A phenylalanine followed by a proline, just where a strand gives way to a loop, marks this site on H2HPP isomerase from Nitrososphaerota. Facing it is a 68-residue minibinder, edited in steps, each compared with the best design up to that point, the working design. Every structure and binding outcome here comes from computation, not experiment.

Target: MQIWINRVWDELFPGVYRSILAHNPSTMLMLVRMLPGAVVPRHNHPHLQAGIVLRGSLLFKTERSERVLREGDSYLIDPWEQHEVINMGTEEALALDIFNPAREDYAKAARKPDLVL

Starting binder: GPFVFNIRVGGRNFRFVYTPPNLRAQFKRATGIDLSNVDLDDPRQRRRVMRRMRRVLRRAVRRFIALQ

Folding the sequences together gives this model.
């Protein structure tokens, strides 16, 4: 069992913060915190992305759908699927994302929590 | 209408769409400048804000790509 503690935050875009959590080559857990009005721009990546909204609400936009997700709502974004996320609310939003395989680019470049063996 | 920015870096395109309230909030967060006294319906003021916001977003996209 690997234990990861002392998470750190990096700003990705205005009002969008990321914190990498437990990860290995097969999977990565990541928190995303979005202030009111913040935007994760339309983009894609090869990694399967599952997630759940933990706090607040977030507007998720794909080529096929557009929906506000709230606390407890979950999503699955296919490899290469274009997506955009917006906090249209008045309060901070928090989501947990899981990437399979891990975002190896993030693991290399971003600040990471402490691994306790 | 919404404010749309298409930021192209390294052959990749990132599209940001802001409502006017969201643009005001994120502009202040990124620059420290309060737009409450700015008329975004005035073409000169709108163009000035959009040029500066575009520079902010381009810098963020370059940093995002460098972290990938």
């Amino acid at each position: 069992m690997q234990i990861w503690i002392n998470r750190v935050w990096d700003e990705l875009f205005p009002g969008v913060y990321r914190s990498i959590l437990a990860h290995n080559p097969s999977t990565m857990l990541m928190l995303v915190r979005m202030l009111p009005g913040a935007v994760v721009p339309r983009h894609n990546h090869p990694h399967l992305q599952a997630g759940i909204v933990l706090r607040g609400s977030l507007l998720f936009k794909t080529e096929r759908s557009e929906r506000v997700l709230r606390e407890g709502d979950s999503y699955l974004i296919d490899p290469w699927e274009q997506h955009e996320v917006i906090n249209m609310g008045t309060e901070e939003a928090l989501a947990l994302d899981i990437f399979n395989p891990a975002r190896e680019d993030y693991a290399k470049a971003a600040r990471k929590p402490d691994l306790v063996l | 209408g919404p404010f749309v920015f298409n930021i192209r870096v390294g052959g990749r395109n990132f599209r940001f769409v802001y409502t006017p309230p969201n643009l005001r909030a994120q502009f202040k967060r990124a620059t420290g400048i309060d737009l409450s006294n700015v008329d975004l319906d005035d073409p000169r003021q709108r163009r000035r804000v959009m040029r500066r916001m575009r520079r902010v977003l381009r810098r963020a996209v370059r940093r995002f790509i460098a972290l990938q």

## Step 1: Arg15 and Arg29

Binder Arg15 makes a backbone hydrogen bond with target Arg42, bringing like charges close, and binder Arg29 rests on target Leu35. Is predicted binding diminished in R15H+R29L?

Result: Yes, diminished. The variant has no reliable pose. Any relief from repulsion is apparently outweighed, though either edit could be responsible.

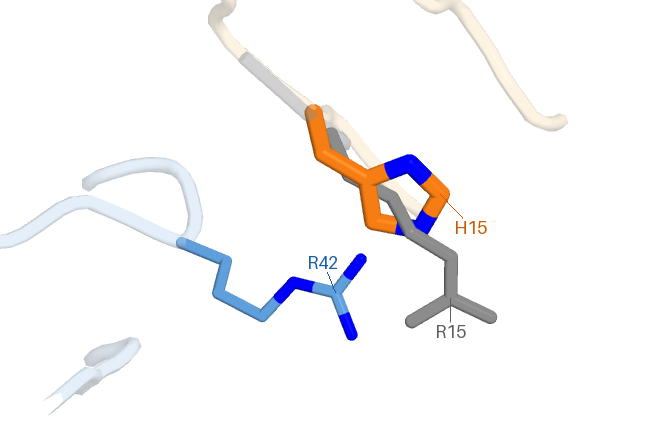
R15H near target Arg42, with the old side chain gray, the new one orange and target residues blue. Dashes in these pictures mark polar contacts in a single prediction; the description keeps to bonds found in a majority of the models.

## Step 2: Met53, Ala60 and Phe64

On the binder's second helix, Met53 has no steady contact, Ala60 touches target Phe13, and Phe64 meets target Leu12 and Phe13. Is M53W+A60S+F64Y a predicted gain or loss?

Result: Seemingly a gain, and it becomes the working design. Trp53 and Ser60 reach target Pro14, while Tyr64 keeps the old contacts. Binder Gln26 and Ala30 leave Pro14, and Gln26 loses its hydrogen bond to target Gly37. Tryptophan's broad face suits a proline ring, but the edits share the credit.

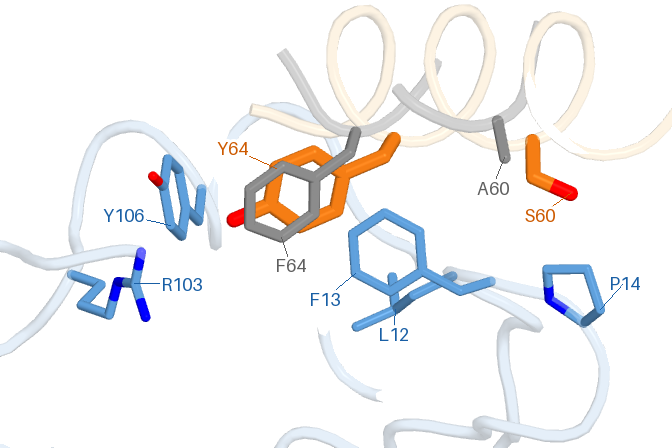
F64Y and A60S with target Leu12, Phe13, Pro14, Arg103 and Tyr106.

## Step 3: Pro21 and Ser36

Neither binder residue, Pro21 in the first helix or Ser36 in a loop, holds a steady contact. Does P21R+S36D raise, lower or preserve predicted binding?

Result: It raises it, and both edits stay. Arg21 hydrogen-bonds to the backbone of target Met88, while Asp36 still has no steady partner. Arginine's long reach and hydrogen-bond donors probably help, though it is not tested alone.

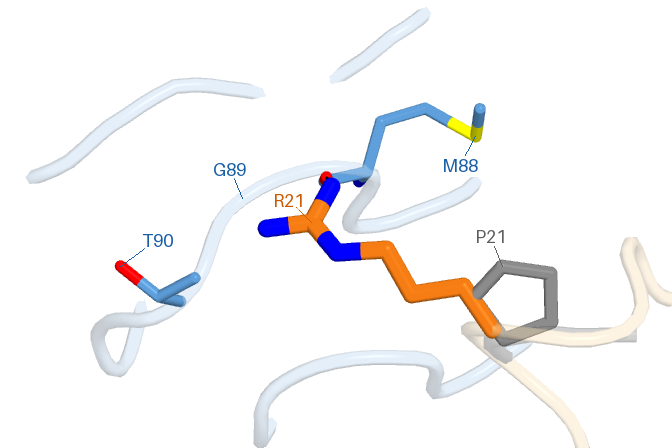
P21R beside target Met88, Gly89 and Thr90.

## Step 4: Phe16 and Trp53

Phe16, on the binder's second strand, nestles against target Phe13, Val39 and Pro41, and binder Trp53 covers target Pro14. Does F16M+W53F diminish predicted binding?

Result: Yes, greatly, and no dependable pose emerges. Trading one ring for a flexible chain and shrinking another may loosen both hydrophobic contacts.

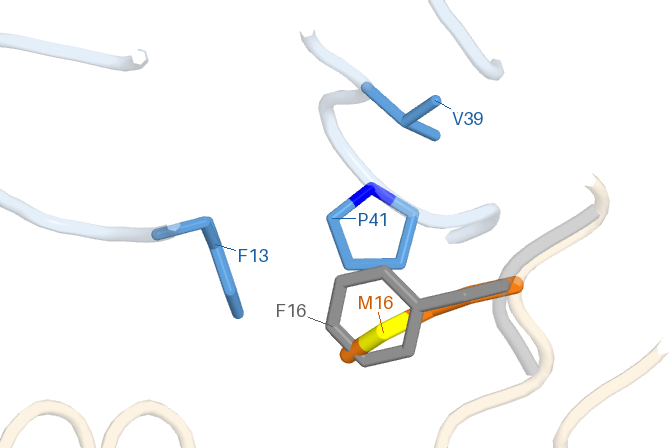
F16M with target Phe13, Val39 and Pro41.

## Step 5: Asn22 and Tyr64

Binder Asn22 lies against target Gly37, and binder Tyr64 against target Leu12 and Phe13. Would N22D+Y64M be a gain or a loss for modelled binding?

Result: Seemingly a large loss, with the binder's placement uncertain. The missing aromatic ring could explain it, as could a charge pressed against the target's strand.

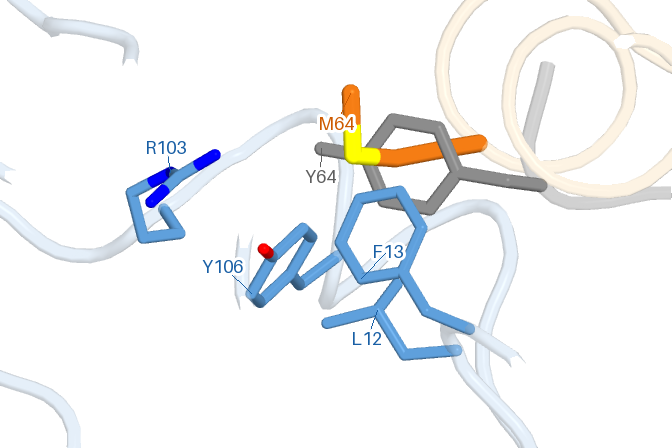
Y64M with target Leu12, Phe13, Arg103 and Tyr106.

## Step 6: Phe16 and Arg63

Binder Arg63 forms a salt bridge and a hydrogen bond to the backbone of target Glu11, while binder Phe16 fills its hydrophobic patch. How does F16L+R63K move predicted binding?

Result: It lowers it sharply, leaving no trustworthy pose. Both edits look mild, but leucine lacks a flat ring and lysine offers fewer hydrogen-bonding options.

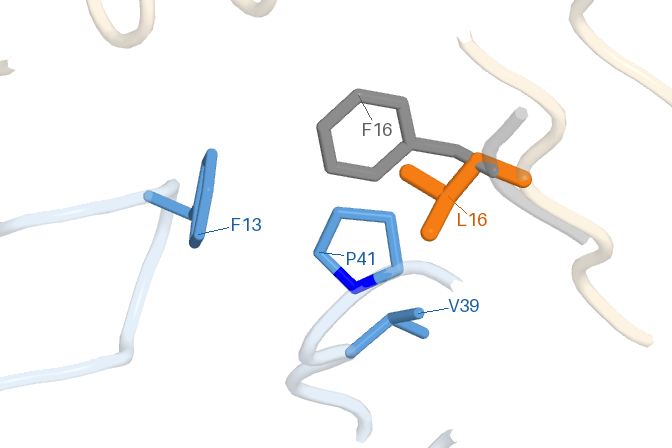
F16L, laid onto the earlier design's pose, with target Phe13, Val39 and Pro41.

## Step 7: Phe14 and Arg63

Binder Phe14 now touches target Phe13, and binder Arg63 holds target Glu11. Is predicted binding diminished in F14L+R63F?

Result: Yes, severely, and the pose is unresolved. Phenylalanine cannot replace arginine's polar bonds, and leucine may cover the target's ring less well.

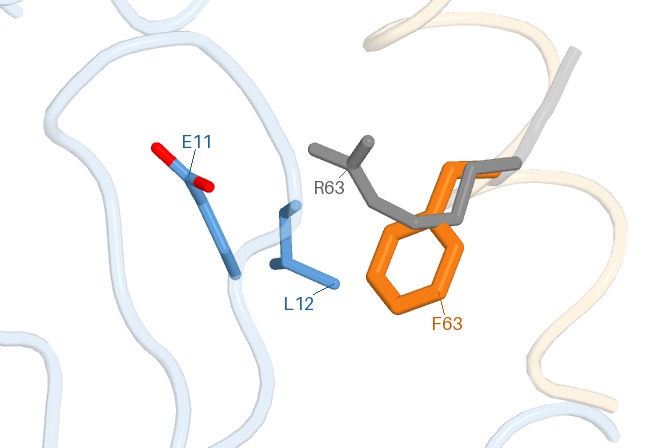
R63F, laid onto the earlier design's pose, with target Glu11 and Leu12.

## Step 8: Val17 and Val61

Binder Val17 grazes target Val39 and Glu84, and binder Val61 grazes target Phe13. Is V17M+V61E an expected gain or loss?

Result: Seemingly a heavy loss, with no reliable pose. Such light contacts hardly explain it, though a charge beside Phe13 or a disturbed binder core might.

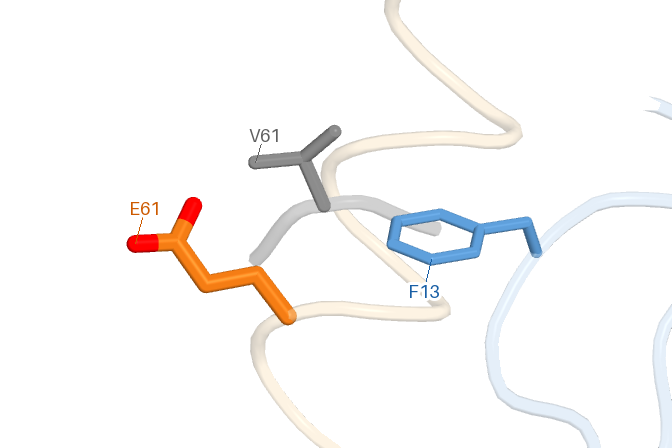
V61E, laid onto the earlier design's pose, near target Phe13.

## Step 9: Phe16 and Leu40

Binder Phe16 sits among target Phe13, Val39 and Pro41, whereas binder Leu40, in a loop, has no steady contact. Does F16Y+L40F raise, lower or preserve modelled binding?

Result: It lowers it greatly, and no pose is convincing. The nonpolar patch may have no room for a hydroxyl, although Phe40 could also upset the binder's fold.

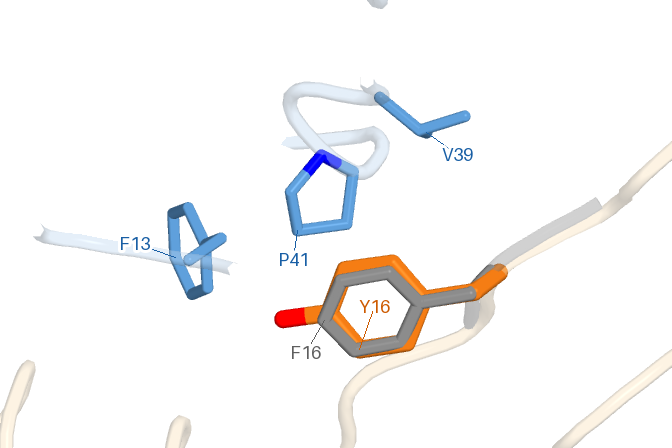
F16Y, laid onto the earlier design's pose, with target Phe13, Val39 and Pro41.

## Step 10: Arg15 and Phe16

Binder Arg15 now only brushes target Pro41 and Arg42, next to the well-packed binder Phe16. Is predicted binding diminished by R15M+F16T?

Result: Yes, drastically, without a credible pose. Small, polar threonine probably leaves the hydrophobic patch unfilled, though methionine may contribute.

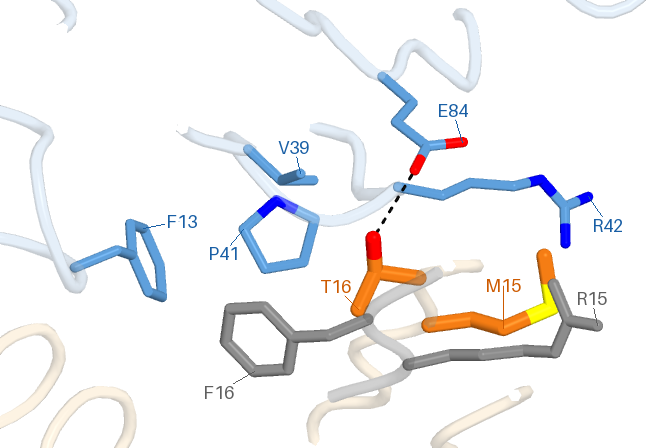
F16T and R15M with target Phe13, Val39, Pro41, Arg42 and Glu84.

## Step 11: Thr19 and Leu67

Binder Thr19 skims target Met88, and binder Leu67 skims target Arg18, Asp105, Ala109 and Ala110. Is T19W+L67H a computed gain or loss?

Result: Seemingly a large loss, and the pose is uncertain. The faint contacts offer little explanation, but tryptophan may crowd the binder's loop.

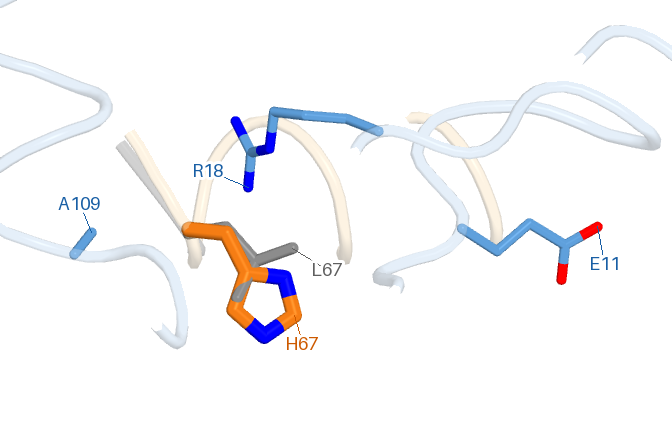
L67H, laid onto the earlier design's pose, with target Glu11, Arg18 and Ala109.

## Step 12: Ser60 and Arg63

Binder Ser60 rests against target Pro14, one helical turn from binder Arg63 and its bonds to target Glu11. What does S60G+R63K do to predicted binding?

Result: It lowers it steeply. Gly60 merely brushes target Leu12, and Lys63 keeps the backbone hydrogen bond but not the salt bridge. Binder Phe14 gains target Pro41, while binder Gln68 loses target Tyr106. Glycine removes packing and may weaken the helix, so lysine cannot take all the blame.

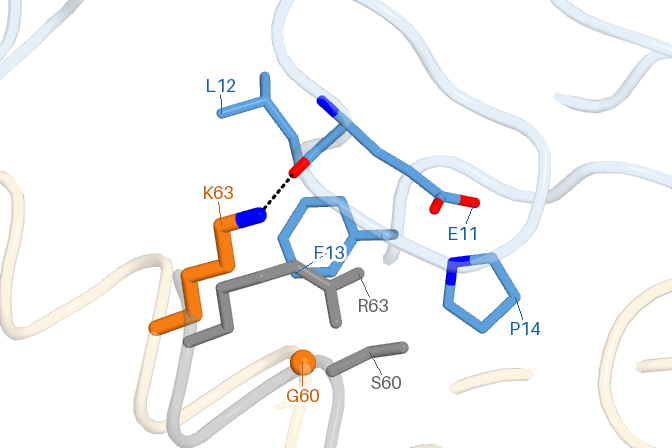
S60G and R63K with target Glu11, Leu12, Phe13 and Pro14.

## Step 13: Phe16, Thr19 and Tyr64

Binder Phe16 and Tyr64 both contact target Phe13, while binder Thr19 lightly touches target Met88. Does F16Y+T19I+Y64L diminish expected binding?

Result: Yes, greatly, with no dependable pose. Altering both rings around Phe13 is a plausible cause, consistent with steps 5 and 9.

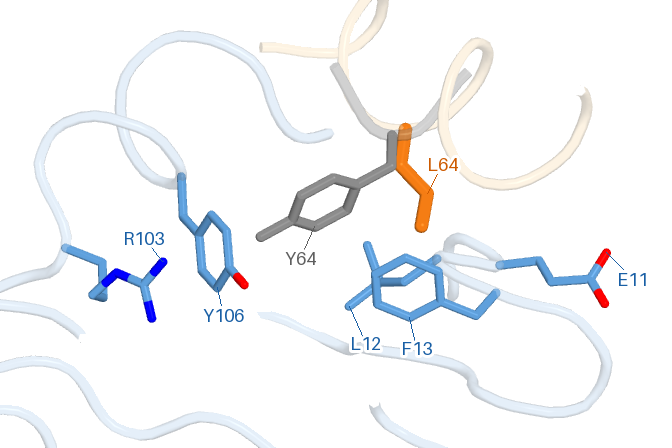
Y64L, laid onto the earlier design's pose, with target Glu11, Leu12, Phe13, Arg103 and Tyr106.

## Step 14: Phe14, Arg15 and Asn22

Binder Phe14 meets target Phe13, binder Arg15 grazes target Pro41 and Arg42, and binder Asn22 lies on target Gly37. Is F14Y+R15N+N22T a predicted gain or loss?

Result: Seemingly a loss. Thr22 keeps Gly37 and adds target Met88, and Asn15 grazes the same pair, but Tyr14 only skims Pro41. Losing the ring contact with Phe13 may outweigh the addition.

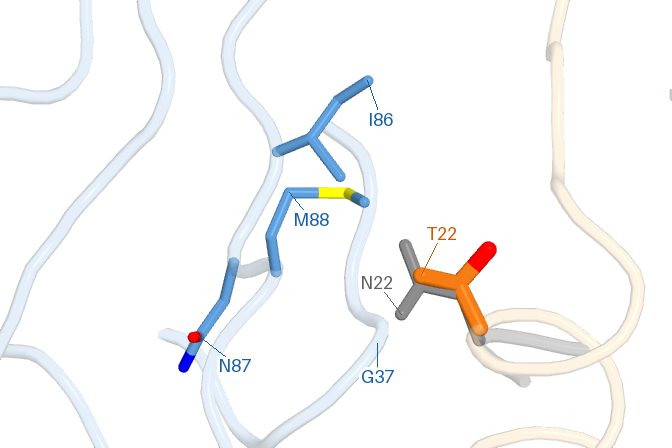
N22T with target Gly37, Ile86, Asn87 and Met88.

## Step 15: Ala25 and Gln68

Binder Ala25 just reaches target Pro36, and the binder's terminal Gln68 leans on target Tyr106. Does A25I+Q68K raise, lower or preserve predicted binding?

Result: It raises it, giving a new working design. Ile25 settles against Pro36, and Lys68 against target Asp105. Binder Phe14, Arg21 and Leu67 gain contacts with target Pro41, Gly89 and Ala109, respectively, although binder Arg63 loses its salt bridge. Fuller hydrophobic packing and a positive charge near an acid could both help.

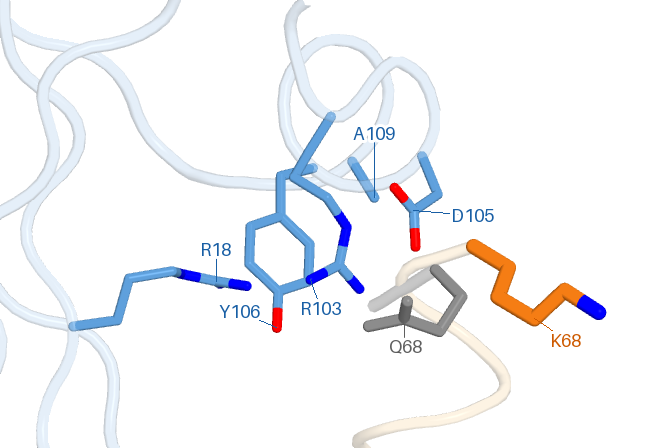
Q68K with target Arg18, Arg103, Asp105, Tyr106 and Ala109.

## Step 16: Arg21 and Val61

Binder Arg21 hydrogen-bonds to the backbone of target Met88 and Gly89, and binder Val61 brushes target Phe13. Is predicted binding diminished in R21Y+V61I?

Result: Yes, diminished. Tyr21 only grazes target Met88 and Thr90, Ile61 still brushes Phe13, and binder Phe14 loses target Pro41. The missing hydrogen bonds are the likeliest cause, echoing step 3.

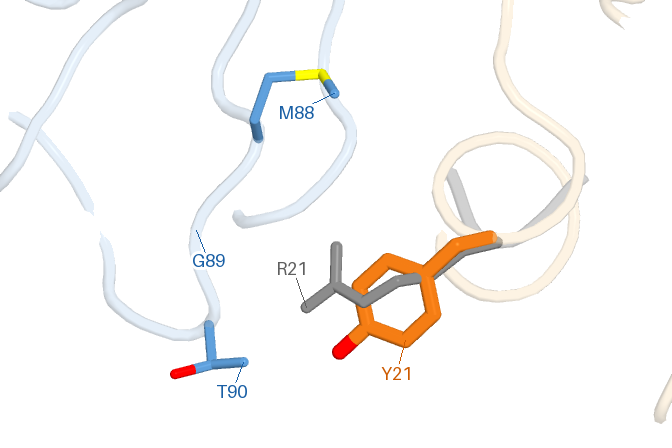
R21Y beside target Met88, Gly89 and Thr90.

## What this target wants

The best design comes from step 15 and carries P21R+A25I+S36D+M53W+A60S+F64Y+Q68K. It has a confidently modelled interface and far better predicted binding than the start.

Final binder: GPFVFNIRVGGRNFRFVYTPRNLRIQFKRATGIDLDNVDLDDPRQRRRVMRRWRRVLRRSVRRYIALK

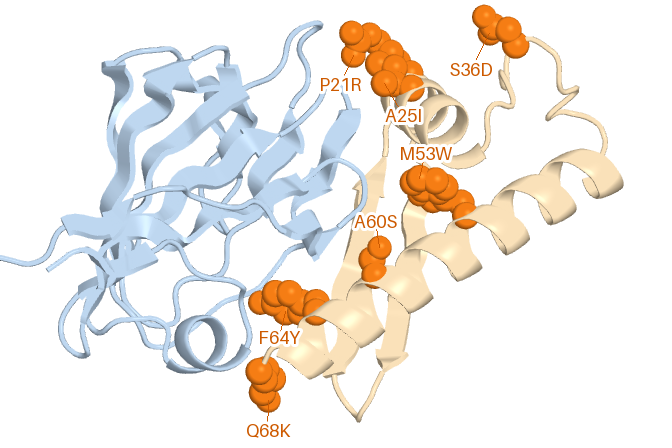
The final complex, with the target pale blue, the binder pale orange and side chains that differ from the start as orange spheres.

The predictions favor aromatic rings around target Phe13: phenylalanine at binder position 16, also meeting target Val39 and Pro41, and tyrosine at 64, which finally hydrogen-bonds to target Arg103 as well. The target's prolines suit broad nonpolar partners, with binder Trp53 and Leu57 on Pro14, Ile25 on Pro36 and Phe14 on Pro41.

Around that core, the models favor long, positive side chains. Binder Arg21 and Arg63 bond to the target's backbone at Met88, Gly89 and Glu11, binder Arg29 ends up salt-bridged to Glu11, and binder Lys68 lies by target Asp105.

The predictions argue against replacing binder Phe16, even with tyrosine, removing the ring at 64, swapping out those arginines, or putting glycine at 60 or an acid at 22 or 61. Since every step combines edits, these preferences remain inferences.